# An antibody Fv against the iron transporter FeoA

The starting design is an antibody Fv that sits across a helix and neighbouring strands of FeoA, an iron transport protein from Bacillales. All structures and binding outcomes here are computed, and none comes from an assay.

Target: MILTDIHAGQKARITNTNMMSELVQRRLLDFGIMEGTLIKIKRILPLGGPIAIEAEGQLIGIRRCDAKMMRVEIV

Starting design: VH: QVQLVQSGAEVKKPGASVKVSCKASGYDFRFGLMHWVRQAPGQGLEWMGYINPVLRRTKYNEKFRGKATMTSDTSASTAYMELSSLRSDDTAVYYCARDEFDGFSLEYWGQGTTVTVSS VL: DIVMTQSPSTLSASVGDRVTITCKASQDIEDVLAWYQQKPGKAPKLLISDADSLASGVPSRFSGSGSGTEFTLTISSLQPDDFATYFCQQYHKYPYTFGQGTKLEIK

Backbone model:
């Protein structure tokens, strides 16, 4: 499933980032976020706004266009 | 409207320090990276680095490591950049500018803060 | 560091002209390039991201193209409001770097 399928308050594990842009993959990796990382959906901002996730003690807003390219599984 | 409002101009002597503020409004301060960019008189733009203002995680241009210190205050929706051990070649306009974590380009800029270092 | 070289440094043109500004990267930056407009005493304004994506509220007479190492900004019909300095910026690799600028002056 993709990150946009997950509801606020749910936890997931990143399973694949290969379809994300190389630049986004690099920034995620710089912040210690990669395949296998546990994430929690903190907030889904309205009107097409970003999805706020918590990962590795960090709060990050991901645009929906990039969130659709992140594969995850509910844990 | 997204707005970044910076602190006023500063005149400093060599060896002093200065702390520039950048107050954000019109968006959720938690969901973006705050960049700092300098522009020396008559010169181009130079990227100094960014901070994740909530987690206070930073990325510095190595040229400014040890010179610049970036911090934030989430309760005040304000980012800060402190310059230490000022020299005359630190005279410049300093801008804050916002990116989204995965957006990368700098869509919103502060008005700039002029720092003048003179003996 | 990736060096961004703009040409020309100064360009004189008249209202209604088609102008082109070139930005050359010292290494491949894919399409990871932005263009900014700056007027005297003002902050830069984003015009184009990802080489060819027009920013919100920017007039359609502005366009960008290029990939790899060579990029162009084109103004199809110059308006009085367009006399400014233009900067390219790569955000492909740290540190992010800007071109030296192109000053567009009224002839």
């Amino acid at each position: 499933m993709i990150l946009t399928d997950i509801h606020a308050g749910q936890k997931a594990r990143i399973t694949n980032t290969n379809m994300m842009s190389e630049l986004v993959q690099r920034r995620l990796l710089d912040f210690g976020i990669m395949e296998g990382t546990l994430i929690k959906i903190k907030r889904i901002l309205p009107l097409g706004g970003p999805i706020a996730i918590e990962a590795e003690g960090q709060l990050i807003g991901i645009r929906r266009c990039d969130a659709k390219m992140m594969r995850v599984e509910i844990v | 409207q997204v707005q970044l409002v910076q602190s006023g101009a500063e005149v400093k002597k060599p060896g002093a320090s200065v702390k520039v503020s950048c107050k954000a409004s019109g968006y959720d301060f938690r969901f973006g990276l705050m960049h700092w960019v300098r522009q020396a008189p008559g010169q181009g733009l130079e990227w100094m680095g960014y901070i994740n203002p909530v987690l206070r995680r930073t990325k510095y241009n190595e040229k400014f490591r040890g010179k610049a210190t970036m911090t934030s205050d989430t309760s005040a929706s304000t980012a800060y950049m402190e310059l230490s051990s000022l020299r005359s070649d630190d005279t410049a306009v300093y801008y804050c500018a916002r990116d989204e974590f995965d957006g990368f380009s700098l869509e919103y800029w502060g008005q700039g803060t002029t720092v003048t270092v003179s003996s | 560091d990736i060096v961004m070289t703009q040409s020309p440094s100064t360009l004189s043109a008249s209202v209604g002209d088609r102008v082109t500004i070139t930005c050359k990267a010292s290494q491949d930056i894919e399409d990871v390039l932005a263009w900014y407009q700056q007027k005297p005493g003002k902050a830069p304004k984003l015009l184009i991201s990802d080489a060819d994506s027009l920013a919100s509220g920017v007039p359609s007479r502005f366009s960008g193209s290029g990939s790899g190492t060579e990029f162009t900004l084109t103004i199809s019909s110059l308006q009085p409001d367009d006399f400014a300095t233009y900067f390219c910026q790569q955000y492909h690799k740290y540190p992010y770097t800007f071109g030296q600028g192109t000053k567009l002056e009224i002839k």

Numbering is sequential along each chain, not by an antibody scheme. On the strands, heavy Arg30 and Phe31 rest on target Leu59, and heavy Phe101 on target Ile60. At the helix, heavy Phe104 covers target Leu23, Val24 and Arg27. Heavy Asp99 and Asp102 form salt bridges with target Arg27 and Arg63, respectively. Each step edits the parent sequence, the best design so far, and is compared with it.

## The rim around target Gln58 and the neighbouring helix

Step 1 is heavy V54T + light E30K. Heavy Val54 has no steady contact, and light Glu30 lies near target Glu22. Given these edits, the variant is expected to surpass the parent sequence in binding, and both carry forward. Heavy Thr54 meets target Gln58, while light Lys30 finds no lasting partner. The new contact, relief of like-charge repulsion, or both may be responsible.

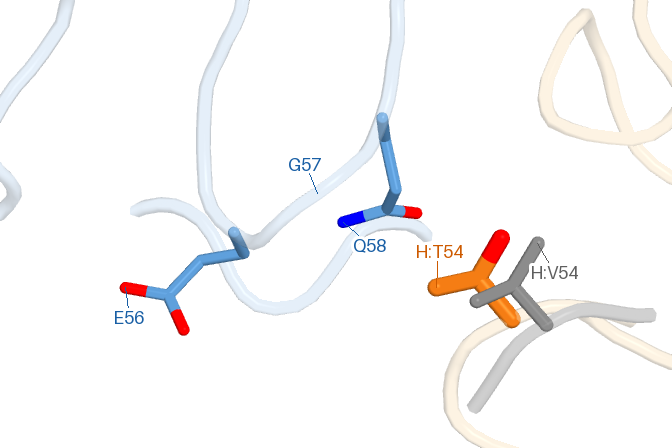
Heavy V54T near target Glu56, Gly57 and Gln58, with the old binder overlaid on the new pose, the old side chain gray, the new orange and the target blue. Only one of the repeated predictions is pictured each time, with dashes for its possible hydrogen bonds; only those that persist from model to model count as bonds in the text.

Step 2 is heavy F31Y + T54V, at residues touching target Leu59 and Gln58, respectively. The predicted consequence is preserved binding, and the parent sequence stays. Heavy Tyr31 adds target Ile60 and heavy Val54 adds target Gly57, suggesting that similar shapes fit here without a net benefit.

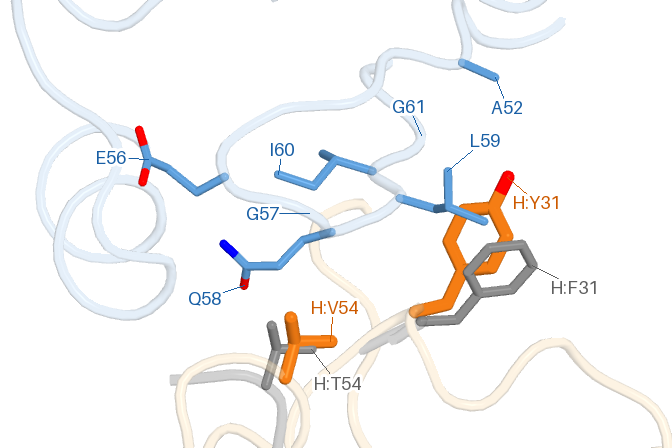
Heavy F31Y + T54V beside target Gly57, Gln58, Leu59 and Ile60.

Step 3 is heavy N52L + T54G. Heavy Asn52 hydrogen-bonds to target Gln58 and the target Asp30 backbone, while heavy Thr54 touches that glutamine. Swap these in and the Fv ends up a far weaker predicted binder. Heavy Leu52 meets target Phe31, heavy Gly54 loses touch, and heavy Arg30 loses its salt bridge to target Glu54. Leucine's inability to replace the amide's hydrogen bonds may contribute, as may glycine's flexibility.

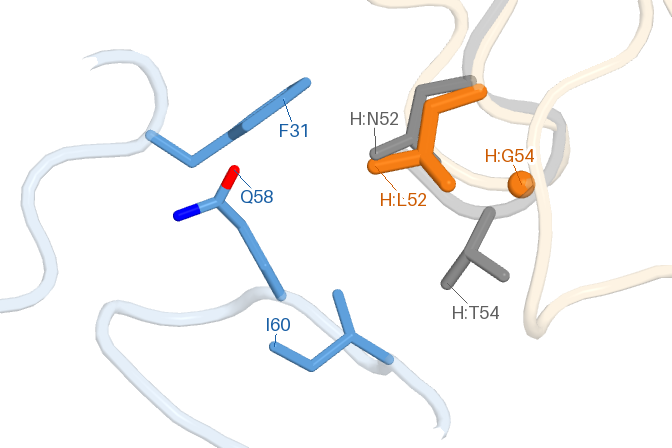
Heavy N52L + T54G near target Phe31, Gln58 and Ile60, with the old binder overlaid on the new pose.

Step 4 is heavy L33I + E100T. Heavy Leu33 lies against target Asp30 and Phe31, and the heavy Glu100 backbone bonds to target Arg27. With these edits, the Fv is predicted to bind no differently, so neither is kept. Both replacements retain those contacts, plausibly because isoleucine resembles leucine and a backbone bond needs no particular side chain.

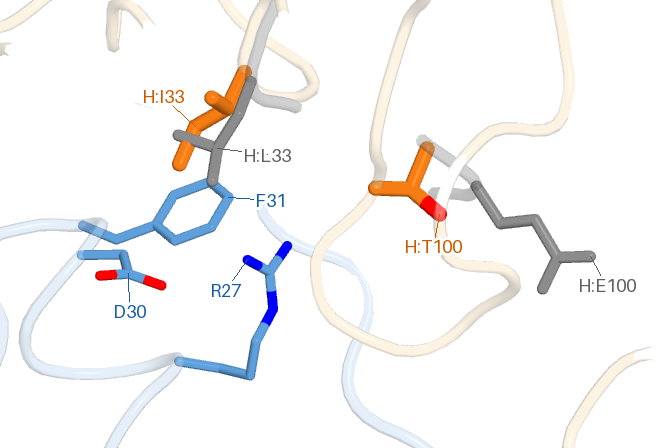
Heavy L33I + E100T with target Arg27, Asp30 and Phe31.

Step 5 is heavy T54K + R57H. The threonine touches target Gln58, and the arginine grazes target Leu29 and Gly32. With this pair installed, the Fv is modelled as a far inferior binder. It cannot be placed reliably on the target, so contacts offer no explanation.

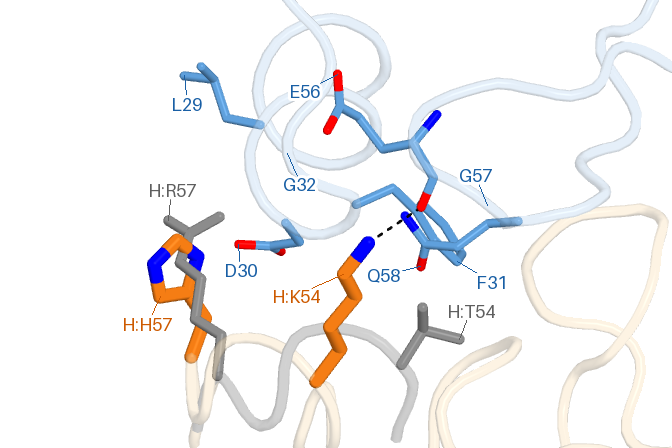
Heavy T54K + R57H with target Leu29, Gly32 and Gln58.

## The CDR3 loops and the target helix

Step 6 is heavy F104I + light Y96P. The phenylalanine covers target Leu23, Val24 and Arg27, and the tyrosine hydrogen-bonds to target Arg26. Given both edits, binding is expected to fall far short of the parent sequence. No dependable pose emerges. Losing the rings could remove support for the helix, and proline could distort its loop.

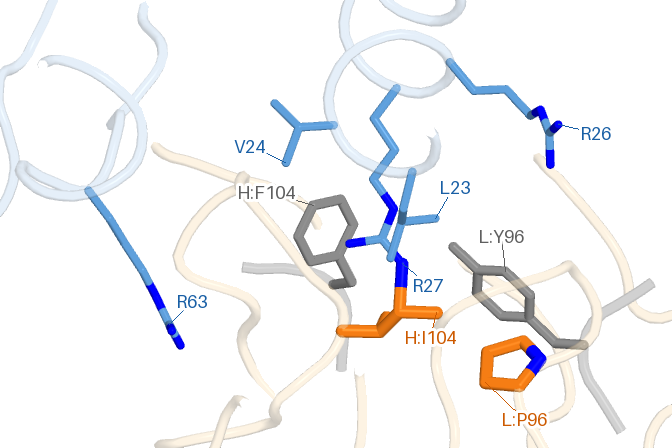
Heavy F104I + light Y96P with target Leu23, Val24, Arg26 and Arg27.

Step 7 is light Y94W. The tyrosine lies against target Arg26 and Asp30 and hydrogen-bonds to the latter. The computed consequence is greatly weakened binding. The pose is uncertain, but tryptophan is bulkier and lacks the hydroxyl, either of which could spoil the fit.

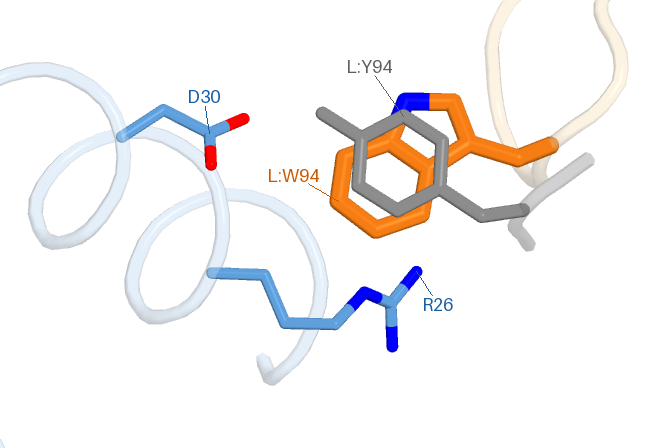
Light Y94W with target Arg26 and Asp30.

Step 8 is heavy G103W + light Y94Q. The glycine only brushes target Arg27, while the tyrosine holds target Arg26 and Asp30. Swap these in and predicted binding ends up far weaker. Heavy Trp103 reaches target Arg27, Leu28 and Ile60 through Ile62, but light Gln94 disengages and heavy Asp99 loses its salt bridge to target Arg27. The added packing apparently cannot offset the losses.

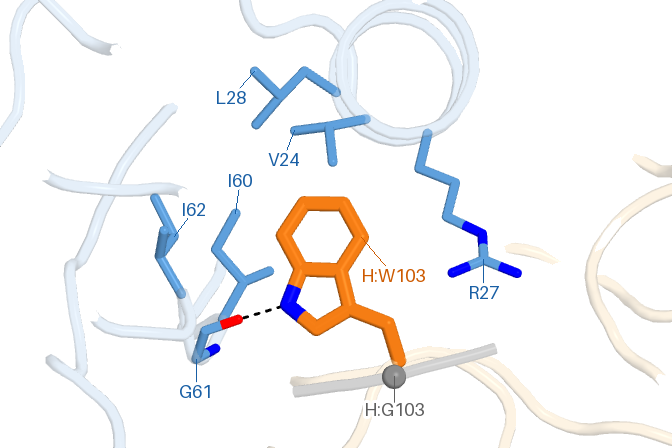
Heavy G103W among target Arg27, Leu28, Ile60, Gly61 and Ile62.

Step 9 is heavy E100D, at a residue whose backbone bonds to target Arg27. If the Fv receives this edit, it is expected to bind no differently, and the parent sequence stays. Heavy Asp100 keeps the bond, again suggesting that the side chain matters little.

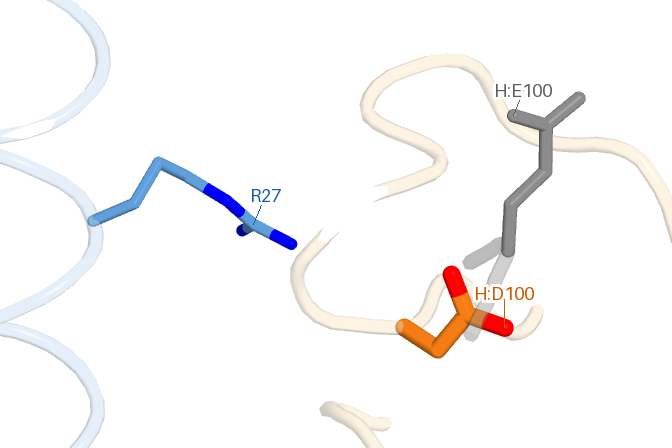
Heavy E100D beside target Arg27.

## The surface between target Leu23 and Arg63

Step 10 is heavy R57Y + D102V. The arginine skims target Leu29 and Gly32, and the aspartate rests against target Arg63. With these installed, the Fv is predicted to be an inferior binder. Heavy Tyr57 grazes target Asp30, heavy Val102 meets target Gly61, and heavy Leu55 leaves target Gln58. Removing a negative charge beside target Arg63 is a plausible cost, though it is not isolated.

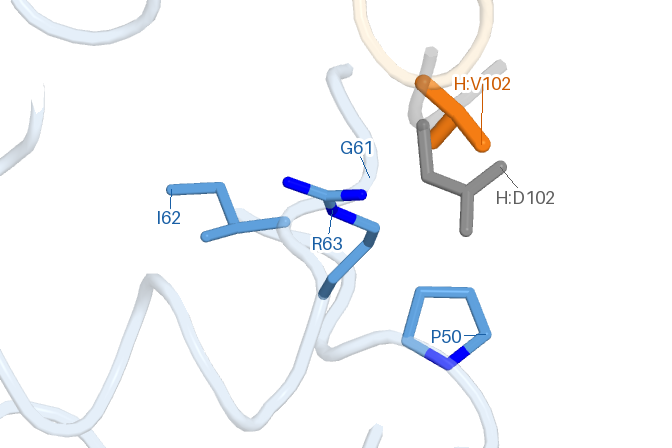
Heavy D102V near target Pro50, Gly61 and Arg63.

Step 11 is heavy T54V + F104Y. The threonine touches target Gln58, and the phenylalanine covers target Leu23, Val24 and Arg27. Given this pair, the variant is expected to outbind the parent sequence, which it replaces. Heavy Val54 still meets target Gln58. Heavy Tyr104 lies on target Leu23, Arg26 and Arg27, hydrogen-bonding to target Asp30 and the target Arg27 backbone. A ring with a polar tip may suit this mixed surface, although the edits are not separated.

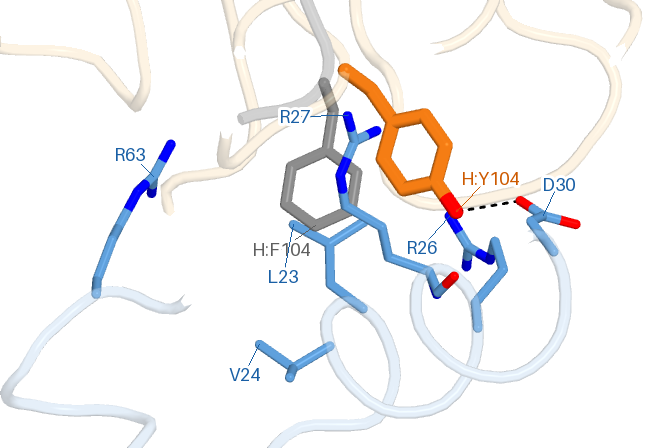
Heavy F104Y with target Leu23, Arg26, Arg27 and Asp30.

Step 12 is heavy Y104Q + light Y91N. Heavy Tyr104 holds the helix as just described, while light Tyr91 touches target Leu23 and bonds through its backbone to target Arg26. The predicted consequence is weakened binding. Heavy Gln104 retains only target Leu23, and light Asn91 only the backbone bond. The smaller amides probably cover the helix less well than rings.

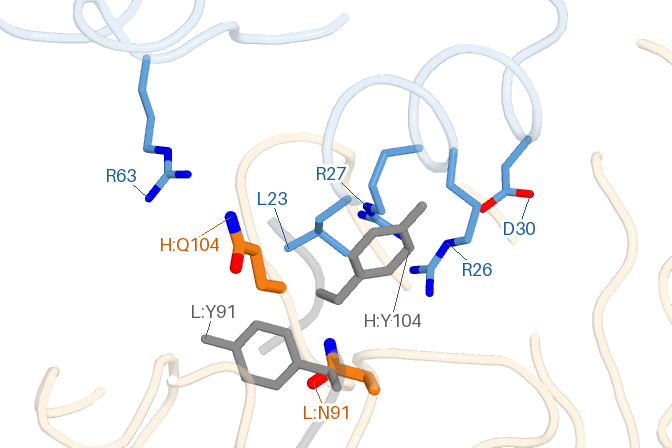
Heavy Y104Q + light Y91N with target Leu23, Arg26, Arg27 and Asp30.

Step 13 is heavy D102Y + light Y91T. The aspartate touches target Pro50 and Gly61 and holds target Arg63 by salt bridge and backbone bond. The tyrosine contacts target Leu23 and Arg26. Swap both and the Fv ends up a weaker modelled binder. Heavy Tyr102 merely leans on target Arg63, and light Thr91 keeps its backbone bond but leaves target Leu23, as does light Val32. Lost charge pairing and lost packing may both count.

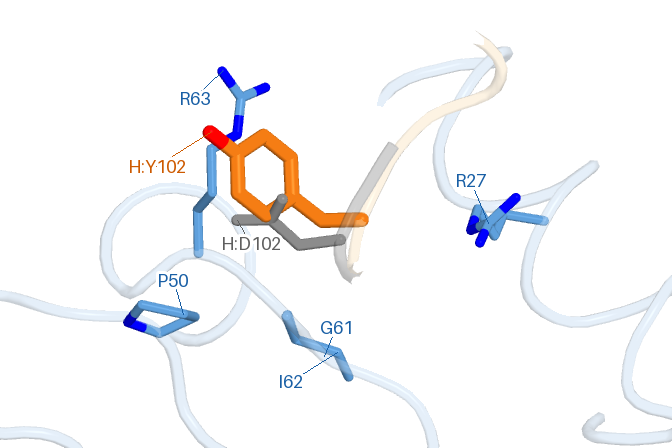
Heavy D102Y near target Pro50, Gly61 and Arg63.

Step 14 is heavy Y104E, replacing the ring that engages target Leu23, Arg26, Arg27 and Asp30. If given this edit, the Fv is predicted to bind far worse. Heavy Glu104 makes no stable contact, and heavy Phe101 loses target Ala52 and Gly61. Despite the nearby arginines, a carboxylate seems a poor substitute for a ring, perhaps partly because target Asp30 repels it.

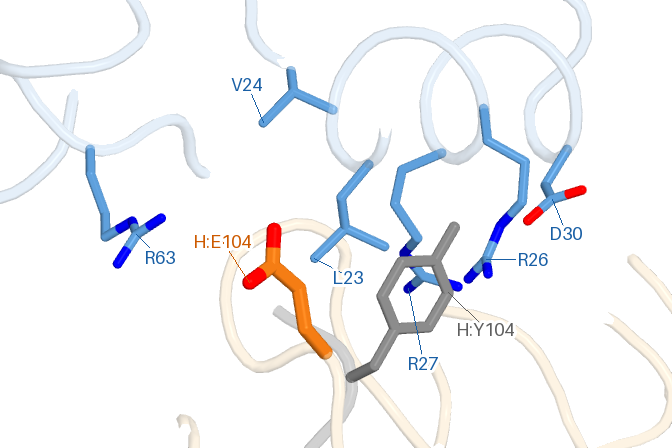
Heavy Y104E with target Leu23, Arg26, Arg27 and Asp30.

## The light-chain edge

Step 15 is light V32A, shortening a side chain that rests on target Leu23. With it installed, the Fv is computed to be a superior binder and becomes the parent sequence. Light Ala32 only grazes that leucine. Heavy Arg30 gains a backbone bond with target Leu59, and light Tyr94 gains packing against target Asp30, while heavy Tyr104 loses target Arg26 and its bond to target Arg27. The smaller residue may let the Fv settle differently, since the local contact alone does not explain the gain.

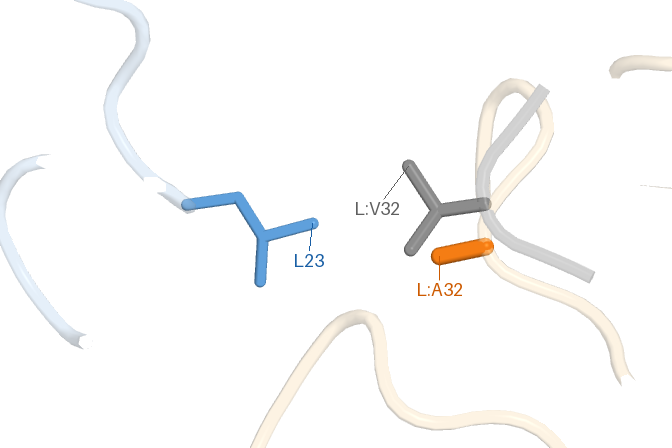
Light V32A beside target Leu23.

Step 16 is light K93R + Y94L. The lysine brushes target Arg26, and the tyrosine contacts target Arg26 and hydrogen-bonds to target Asp30. Given these edits, binding is expected to fall short of the parent sequence. Light Arg93 skims target Glu22 and Arg26, and light Leu94 keeps only target Arg26. Losing the tyrosine's hold on target Asp30 probably hurts, even though heavy Lys59 now pairs with that acid.

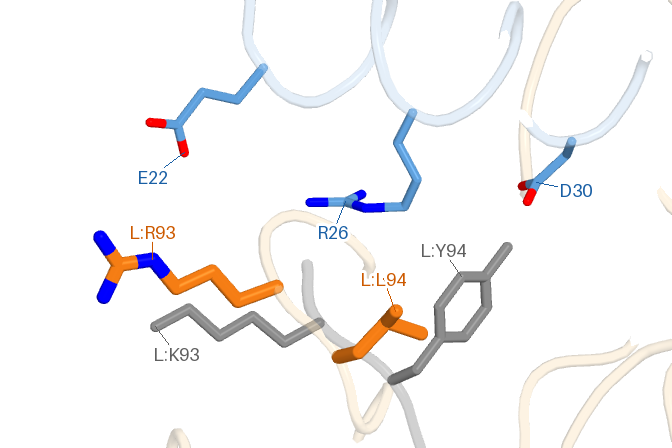
Light K93R + Y94L with target Glu22, Arg26 and Asp30.

## The whole interface

The best design comes from step 15 and carries heavy F104Y + light E30K + light V32A, with heavy position 54 back at valine. It is predicted to bind far better than the start, with a confidently modelled interface.

Final design: VH: QVQLVQSGAEVKKPGASVKVSCKASGYDFRFGLMHWVRQAPGQGLEWMGYINPVLRRTKYNEKFRGKATMTSDTSASTAYMELSSLRSDDTAVYYCARDEFDGYSLEYWGQGTTVTVSS VL: DIVMTQSPSTLSASVGDRVTITCKASQDIKDALAWYQQKPGKAPKLLISDADSLASGVPSRFSGSGSGTEFTLTISSLQPDDFATYFCQQYHKYPYTFGQGTKLEIK

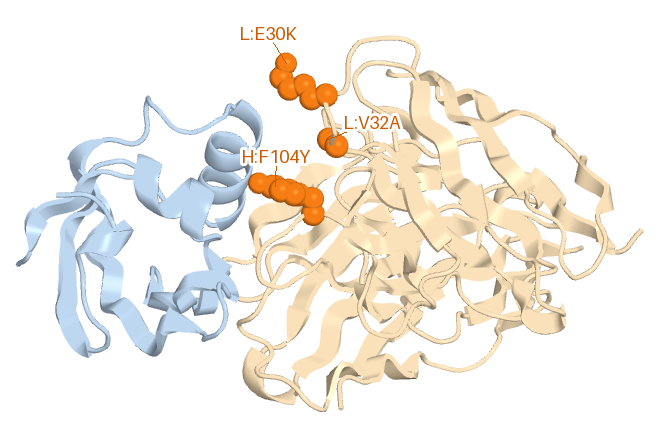
The final complex, with the target pale blue, the binder pale orange and side chains that differ from the start as orange spheres.

Along the target helix from Leu23 to Asp30, the predictions favor aromatic residues: tyrosines at heavy 104 and light 91, 94 and 96. Single edits support heavy 104 and light 94, while the others rest on paired edits. The hydrogen bonds of heavy Tyr104 do not persist in the final model, so its ring is the steadier feature. At the edge, the predictions favor a small light Ala32 and possibly a non-acidic light 30.

Toward the strands, the favored design keeps heavy Phe31 and Phe101 on target Leu59 and Ile60, the heavy Asn52 amide bonded to target Gln58, and acidic heavy Asp102 beside target Arg63. Heavy 54 accepts valine or threonine, and heavy 100 tolerates glutamate, aspartate or threonine. The predictions argue against an acid at heavy 104, replacing light Tyr94, and trading established polar contacts for extra bulk.